# Substitutions in a minibinder against Novosphingobium EthD

The target was the ethyl tert-butyl ether degradation protein EthD from an unclassified Novosphingobium.

Target sequence: MLKLAILVRRNPALTRQQFREYLSTHHAALVRACPASSVYVRRYVQSFVQPDEHQSHDGSAVRYDALVELWFDDLQQMQAFYTDPDYVANVKPDEPNFADIANCSFMITEENRVV

Starting binder sequence: DEEKKLFLEIMKDVFHLSDEELSKLFSKEQFNKQFDLFLENIKKLSPEKKEKFYKTMIKKYPSMDESPLFKEALQ

A model of the two together, with the target as the first chain:
């Protein structure tokens, strides 16, 4: 099992509320409508920074507005999802509408379950 | 060749990776497998989705019009 974790900084043209609404409704609908999602994605979770939590406890600004996590069986399935022609044509182009792509971070991870 | 070069550009854009970084993510064998799958999945699209795919992709990748394999897949 492989997890892709994406730390998302919002498009600066959006407020945090507009970002949350767009990603959780419009973009999520594009992902659900993409047939490749049910073929390759085992779980997809969007986690938004709570309204009162945009500062770290050291007073610095939290750098990201959301954590997006996707689970795949392996690297090959992740590759197949992101290169699917429906995904590439319909889902990928929506990213700039909500994300500051250059300031997002993408991490391919292996989970270690502690509890 | 030209179709694989186009697919490479698509992958670099999708993954936001340089040539070097992409080569670490994909072996040559895996790249060719994903390219074949990409063409097969284009062929399986409905006519409406083929039209939308073409219109979206030609804006960013105009060389698709000169690609026999992509043209065949979009028939």
């Amino acid at each position: 099992m492989l997890k892709l974790a994406i730390l998302v900084r919002r498009n600066p043209a959006l407020t945090r509320q507009q970002f949350r609404e767009y990603l959780s409704t419009h973009h999520a609908a594009l992902v659900r409508a993409c047939p490749a999602s049910s073929v390759y994605v085992r779980r997809y979770v969007q986690s938004f920074v709570q309204p009162d939590e945009h500062q770290s406890h050291d007073g610095s600004a939290v750098r990201y507005d959301a954590l997006v996590e996707l689970w795949f069986d392996d690297l090959q399935q992740m590759q197949a999802f992101y290169t699917d022609p429906d995904y590439v044509a319909n889902v990928k182009p929506d990213e700039p509408n909500f994300a500051d792509i250059a300031n997002c971070s993408f991490m391919i991870t292996e989970e270690n379950r502690v509890v | 060749d030209e179709e694989k070069k186009l697919f490479l550009e698509i992958m670099k854009d999708v993954f936001h990776l340089s040539d070097e970084e992409l080569s670490k993510l994909f072996s040559k064998e895996q790249f060719n497998k994903q390219f074949d799958l990409f063409l097969e999945n284009i062929k399986k699209l409905s006519p409406e989705k083929k039209e939308k795919f073409y219109k979206t992709m030609i804006k960013k990748y105009p060389s698709m019009d000169e690609s026999p394999l992509f043209k065949e897949a979009l028939q």

All structures and binding outcomes here were predicted by computation, and none was measured.

## Q34N and F53Y

The first variant, carrying Q34N and F53Y, ranked worse than the starting design, which remained the template. Gln34, on binder helix 3, had hydrogen-bonded to the backbone of target Gln76 and rested against Gln79 and Ala80. The shorter asparagine reached only Gln79, with which it formed a hydrogen bond. On helix 4, Tyr53 kept the phenylalanine's contacts with target Pro85 and Ala89 and added Val88. Elsewhere, binder Val14 lost its backbone hydrogen bond to target Lys92. Either substitution could have been responsible.

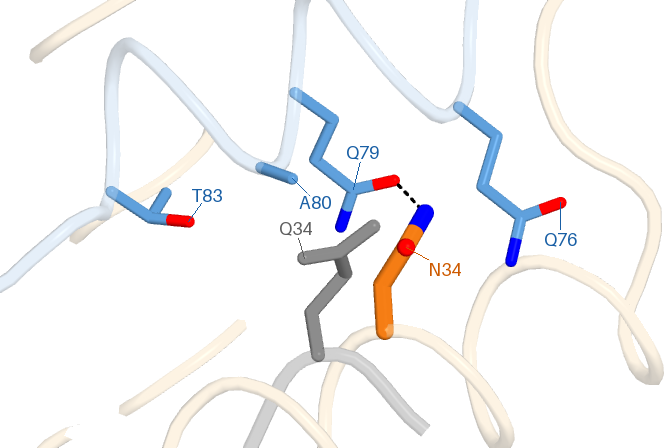
Q34N beside target Gln76, Gln79 and Ala80, with the old side chain in gray, the new one in orange and target residues in blue. In every panel, a dashed line is a polar contact in that particular model; some don't hold up in repeat predictions, and the text doesn't count them.

## F38N and F53I

Computed binding went down sharply with F38N and F53I. In the template, binder Phe38 lay against target Thr83 and Pro85, and binder Phe53 against Pro85 and Ala89. The variant could not be placed reliably on the target. Aromatic rings are good partners for proline, and removing both probably dismantled the nonpolar cradle around Pro85.

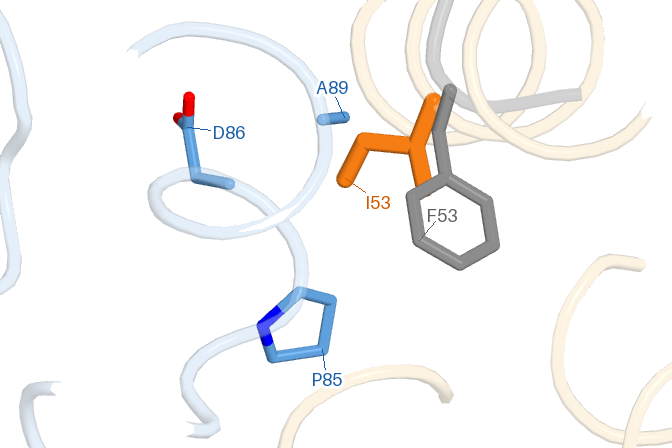
F53I with target Pro85, Asp86 and Ala89.

## Q30F

On its own, Q30F in helix 3 was predicted to diminish binding. Binder Gln30 had only grazed target Gln76 and Gln79, and the phenylalanine settled against both. Binder Gln34, however, lost its hydrogen bond to Gln76 and its contact with Gln79. The ring seems to have gained its place on this polar patch at a neighbor's expense.

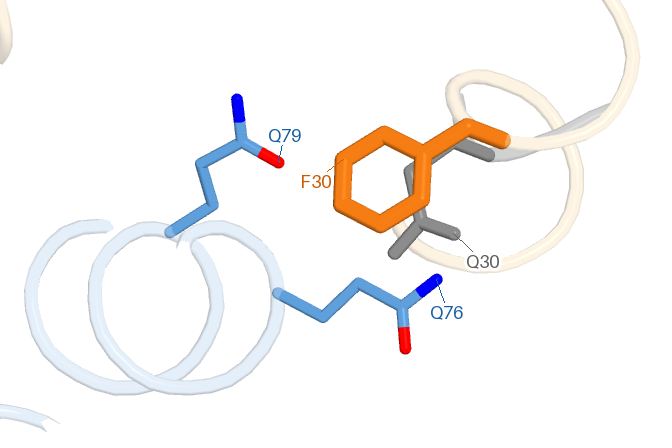
Q30F with target Gln76 and Gln79.

## Q30S and I42V

Pairing Q30S with I42V left computed binding about the same, and the template was kept. Neither smaller side chain touched the target consistently, so the contact between binder Ile42 and target Pro85 disappeared. Binder Lys52 also lost a hydrogen bond to target Asn90, while binder His16 gained one to target Glu95. Either these changes offset each other, or Gln30 and Ile42 had contributed little.

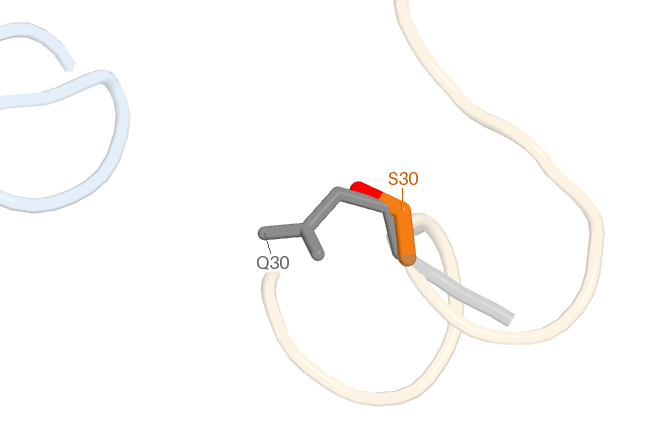
Q30S, with the old binder superimposed on the new pose and no target residue near enough to draw.

## Q34D and K49D

The variant with Q34D and K49D was expected to be a far weaker binder, and its modelled position was too uncertain to interpret. Lys49, on binder helix 4, had formed a salt bridge with target Asp86, so an aspartate there would turn attraction into repulsion. Binder Asp34 would also have less reach than glutamine and be costlier to bury. Both effects may have contributed.

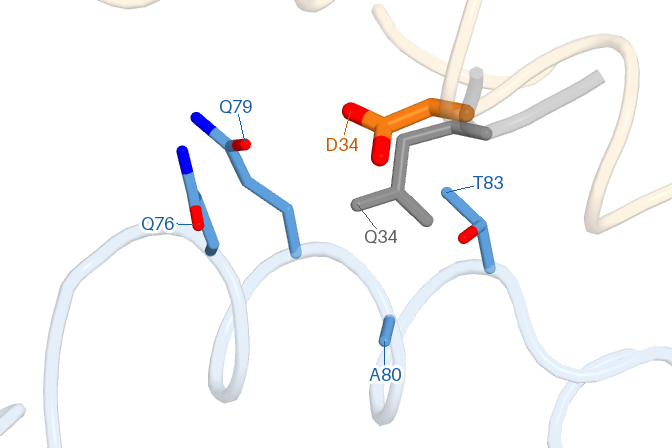
Q34D near target Gln76, Gln79, Ala80 and Thr83.

## M11F

M11F, in helix 1, ranked level with the template and was not carried forward. The ring preserved the methionine's contact with target Thr83 and extended to Gln79. Meanwhile binder Leu25 came away from target Leu75, and binder Gln34 from target Ala80. The extra bulk apparently redistributed contact without a net gain.

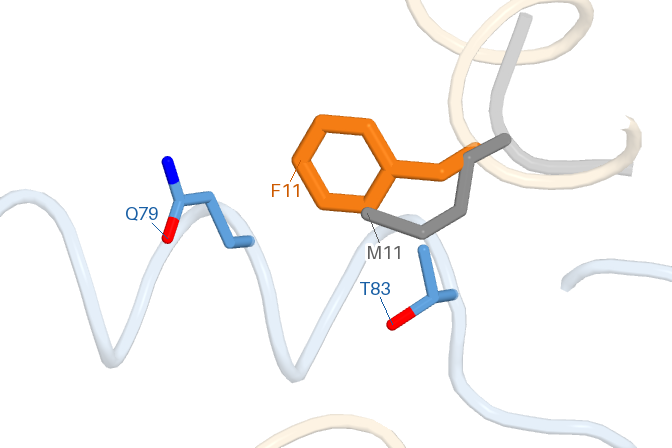
M11F with target Gln79 and Thr83.

## Q34H and F38V

Together, Q34H and F38V were computed to be highly unfavorable, and no dependable binding mode emerged. Valine is too short to cover target Thr83 and Pro85 as a phenyl ring can, and its branching suits a helix poorly. This echoed the earlier variant lacking binder Phe38, although the histidine may have shared the blame.

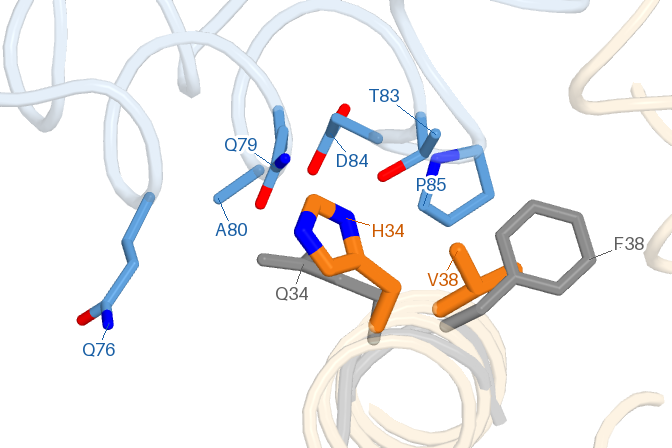
Q34H and F38V, with the variant overlaid on the earlier design's pose, near target Gln79, Ala80, Thr83 and Pro85.

## Q34R

The single substitution Q34R was predicted to boost binding, and this variant became the template. Arginine gave up the hydrogen bond to the backbone of target Gln76 but stayed against Gln79 and Ala80, so that bond was dispensable. Its long aliphatic stem may have suited this surface. The new contacts appeared elsewhere: binder His16 hydrogen-bonded to target Glu95, and binder Phe38 and Met57 reached target Val88 and Ala89, respectively. The binder as a whole may have seated more snugly.

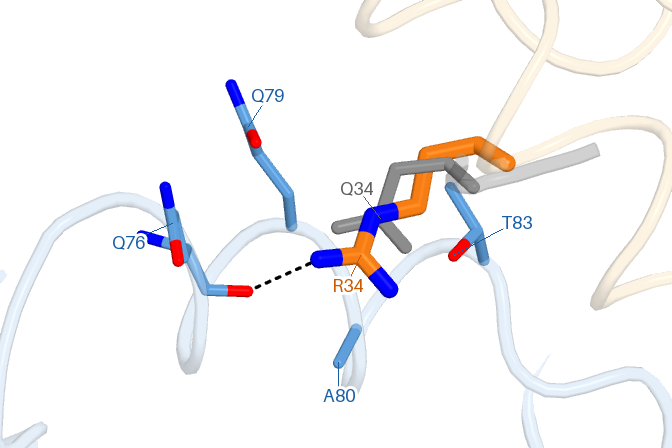
Q34R among target Gln76, Gln79, Ala80 and Thr83.

## F26Y and F38Y

Adding F26Y and F38Y to the Arg34 template gave a variant that ranked far worse. Tyr26, in a binder loop, gained a hydrogen bond to target Gln79 and a contact with Gln76. Binder Tyr38 held on to target Thr83 and Pro85 but lost Val88. The whole binder shifted, breaking the hydrogen bonds from its Val14 and His16 to target Lys92, and from His16 to target Glu95. Making room for one or both hydroxyls probably cost more than the new bond returned.

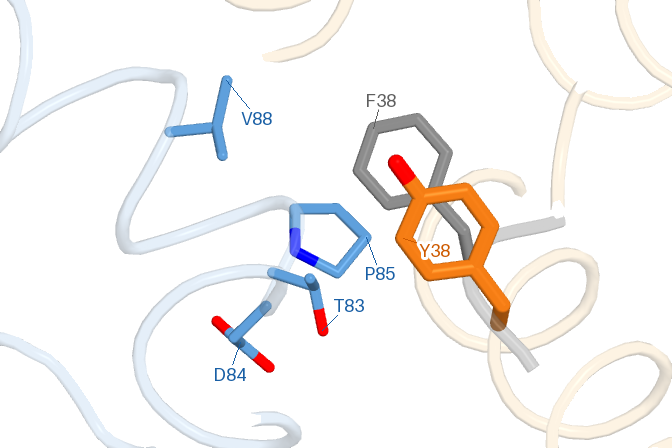
F38Y with target Thr83, Asp84, Pro85 and Val88.

## Q30I and F38Y

With Q30I and F38Y, computed binding dropped steeply, and the prediction settled on no trustworthy arrangement. Binder Gln30 had only brushed target Gln79, whereas binder Phe38 had covered Thr83, Pro85 and Val88. Suspicion therefore fell on the tyrosine, shared with the previous variant, though it was never tested alone.

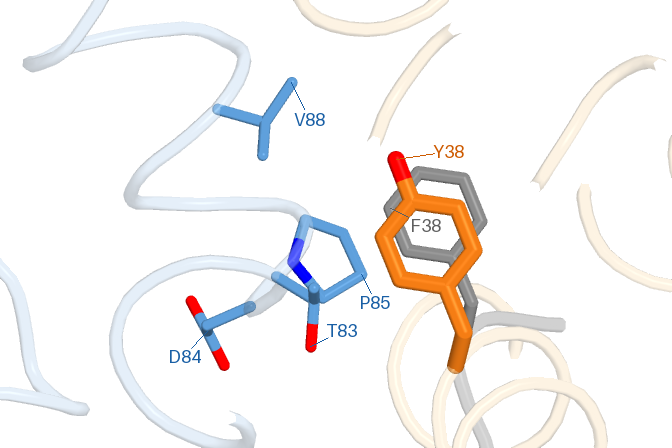
F38Y in this variant, beside target Thr83, Pro85 and Val88.

## L25Y and I42T

L25Y with I42T was computed to be unfavorable. On binder helix 2, Tyr25 retained the backbone hydrogen bond to target Gln79 but exchanged the leucine's contact with Leu75 for one with Ile108. Binder Thr42 still touched target Pro85. Each substitution brought a hydroxyl toward nonpolar target residues, which may have carried a desolvation cost.

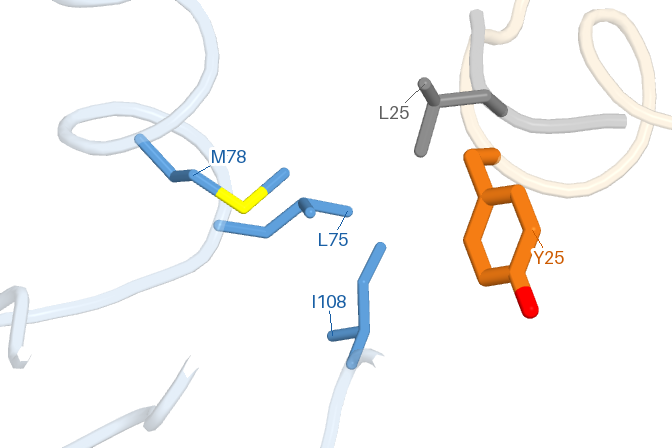
L25Y with target Leu75, Met78 and Ile108.

## L25I and K49R

Predicted binding was essentially unchanged by L25I and K49R, and neither was adopted. Binder Arg49 preserved the salt bridge to target Asp86, suggesting that either positive side chain could serve. Binder Ile25 lost both the contact with target Leu75 and the backbone hydrogen bond to Gln79. A new contact between binder Leu45 and target Asp86 may have helped compensate.

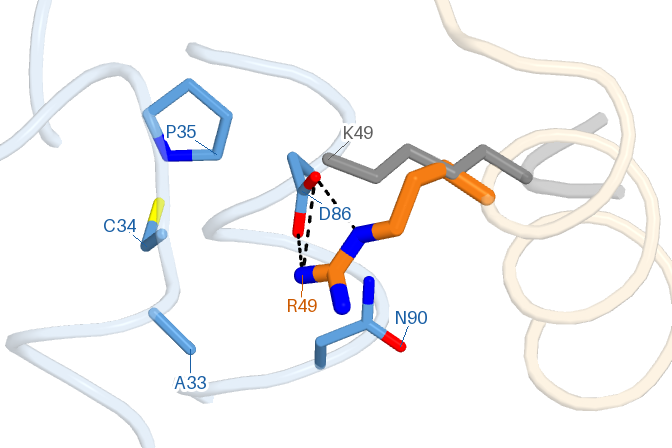
K49R near target Pro35, Asp86 and Asn90.

## F15L and T56I

F15L and T56I were predicted to diminish binding greatly. Phe15, on binder helix 1, had leaned against target Tyr82, while leucine merely skimmed Met78. Binder Ile56 touched target Ala89 just as threonine had. Farther away, binder Leu25 lost its hydrogen bond, and binder Phe38 and Met57 lost the contacts gained with Q34R. Losing the aromatic pairing with Tyr82 was the likelier cause, though the substitutions were not separated.

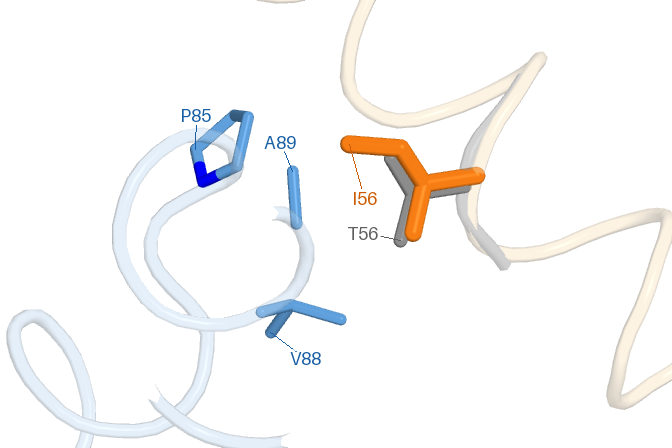
T56I with target Pro85, Val88 and Ala89, the old binder superimposed on the new pose.

## V14I and F15Y

The combination of V14I and F15Y ranked far below the template and yielded no reliable complex. Both original residues had touched target Tyr82, and binder Val14 had also met target Val88 and made a backbone hydrogen bond to Lys92. The additions were only a methyl group and a hydroxyl, which suggested that this end of helix 1 had little room to spare.

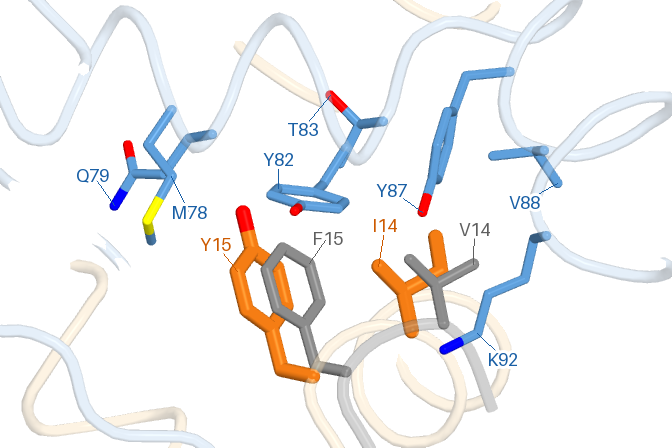
V14I and F15Y among target Met78, Tyr82, Val88 and Lys92.

## V14I

With V14I alone, computed binding went down, though less severely. Binder Ile14 reproduced the valine's interactions with target Tyr82, Val88 and Lys92, but binder Phe38 lost Val88 and binder Met57 lost Ala89. The larger side chain may have wedged the surfaces apart. The comparison also implied that F15Y had added a penalty of its own in the preceding variant.

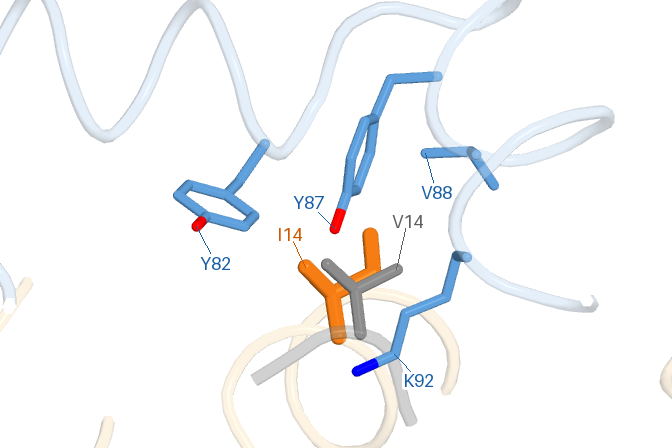
V14I with target Tyr82, Tyr87, Val88 and Lys92.

## H16Y and R34L

The variant combining H16Y and R34L was expected to be a stronger binder and became the template. In the loop after helix 1, Tyr16 kept the histidine's hydrogen bonds to target Lys92 and Glu95 and its contacts with Ile101 and Phe106, and it also lay along Lys92. A large ring with a polar tip plausibly suited this mixed surface. Binder Leu34 met target Gln79 and Ala80 as arginine had, so those contacts did not require a charge. Binder Ile10 reached target Val88 as binder Phe38 withdrew from it. Neither substitution could be credited alone.

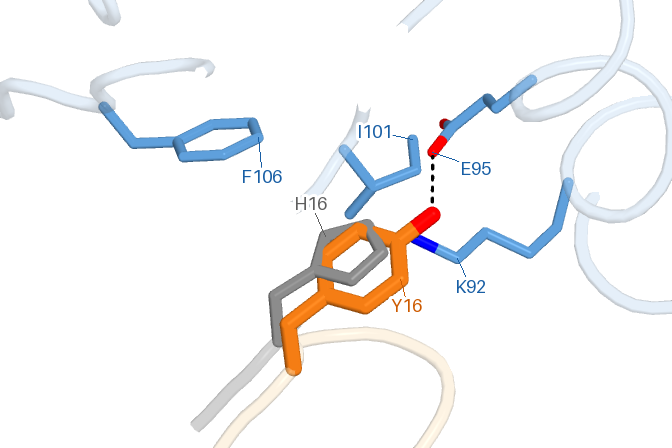
H16Y with target Lys92, Glu95, Ile101 and Phe106.

## L17M and L25F

Computed binding went up when L17M and L25F were added to the template carrying Tyr16 and Leu34, and both were kept. Binder Leu25 had by then only a glancing contact with target Gln79, whereas phenylalanine spread across Leu75, Met78, Gln79 and Ile108. Binder Met11 also regained target Thr83, and binder Gln30 met target Gln76. Loop position 17 made no consistent target contact before or after. Filling the largely hydrophobic patch was the probable explanation, although an indirect effect of Met17 could not be excluded.

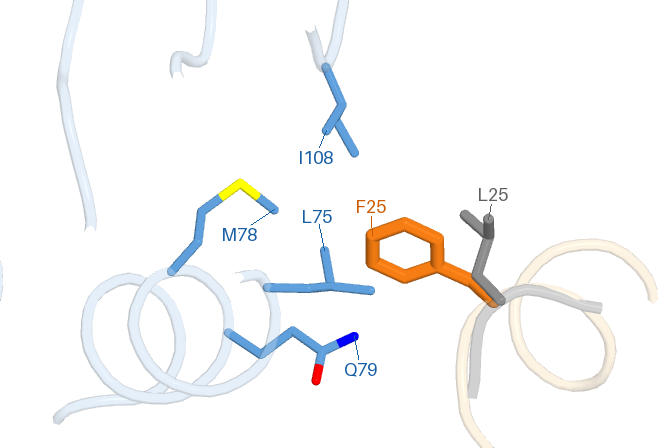
L25F with target Leu75, Met78, Gln79 and Ile108.

## The resulting design

The best design carried H16Y, L17M, L25F and Q34L relative to the starting binder, and it ranked far better than that design, with a confidently predicted interface.

Final binder sequence: DEEKKLFLEIMKDVFYMSDEELSKFFSKEQFNKLFDLFLENIKKLSPEKKEKFYKTMIKKYPSMDESPLFKEALQ

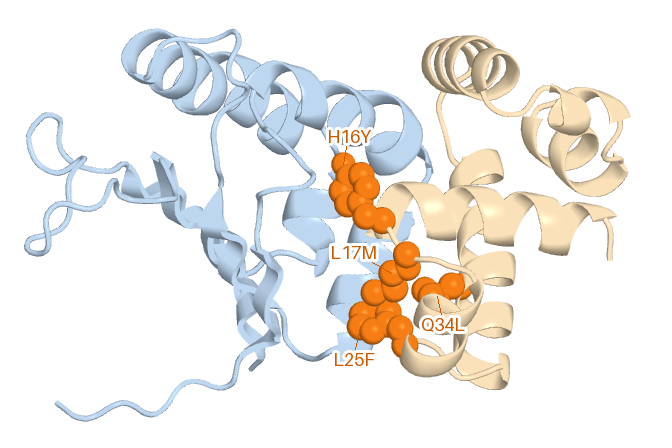
The final complex, with the target in pale blue, the binder in pale orange and the side chains that differ from the start as orange spheres.

## What the predictions favored against EthD

The predictions favored a largely nonpolar binder face along target residues 75 to 92. Binder Val14 and Phe15 met target Tyr82, while binder Phe38 and Phe53 flanked target Pro85. Every variant that replaced Phe15 or Phe38 ranked far worse, even with tyrosine, although each carried a second substitution. At position 14, valine was preferred to the slightly larger isoleucine.

The predicted gains involved binder positions 16, 25 and 34. At 16, they pointed to an aromatic residue able to hydrogen-bond with target Lys92 and Glu95 while covering Ile101 and Phe106. At 25, they pointed to a plain phenyl ring for the patch of target Leu75, Met78 and Ile108. Both readings rested on paired substitutions. At 34, arginine or leucine supplied aliphatic surface against target Gln79 and Ala80. Binder position 49 accommodated lysine or arginine opposite target Asp86, and positions 11, 30 and 42 allowed some variation without predicted benefit.

The computed rankings argued against an acid facing target Asp86, a bulky ring at binder position 30, and small or hydroxyl-bearing replacements for the central phenylalanines. Asparagine, aspartate and histidine at 34 appeared only in paired variants that ranked lower. A new local contact was a poor guide by itself, since several variants gained one while losing established interactions elsewhere.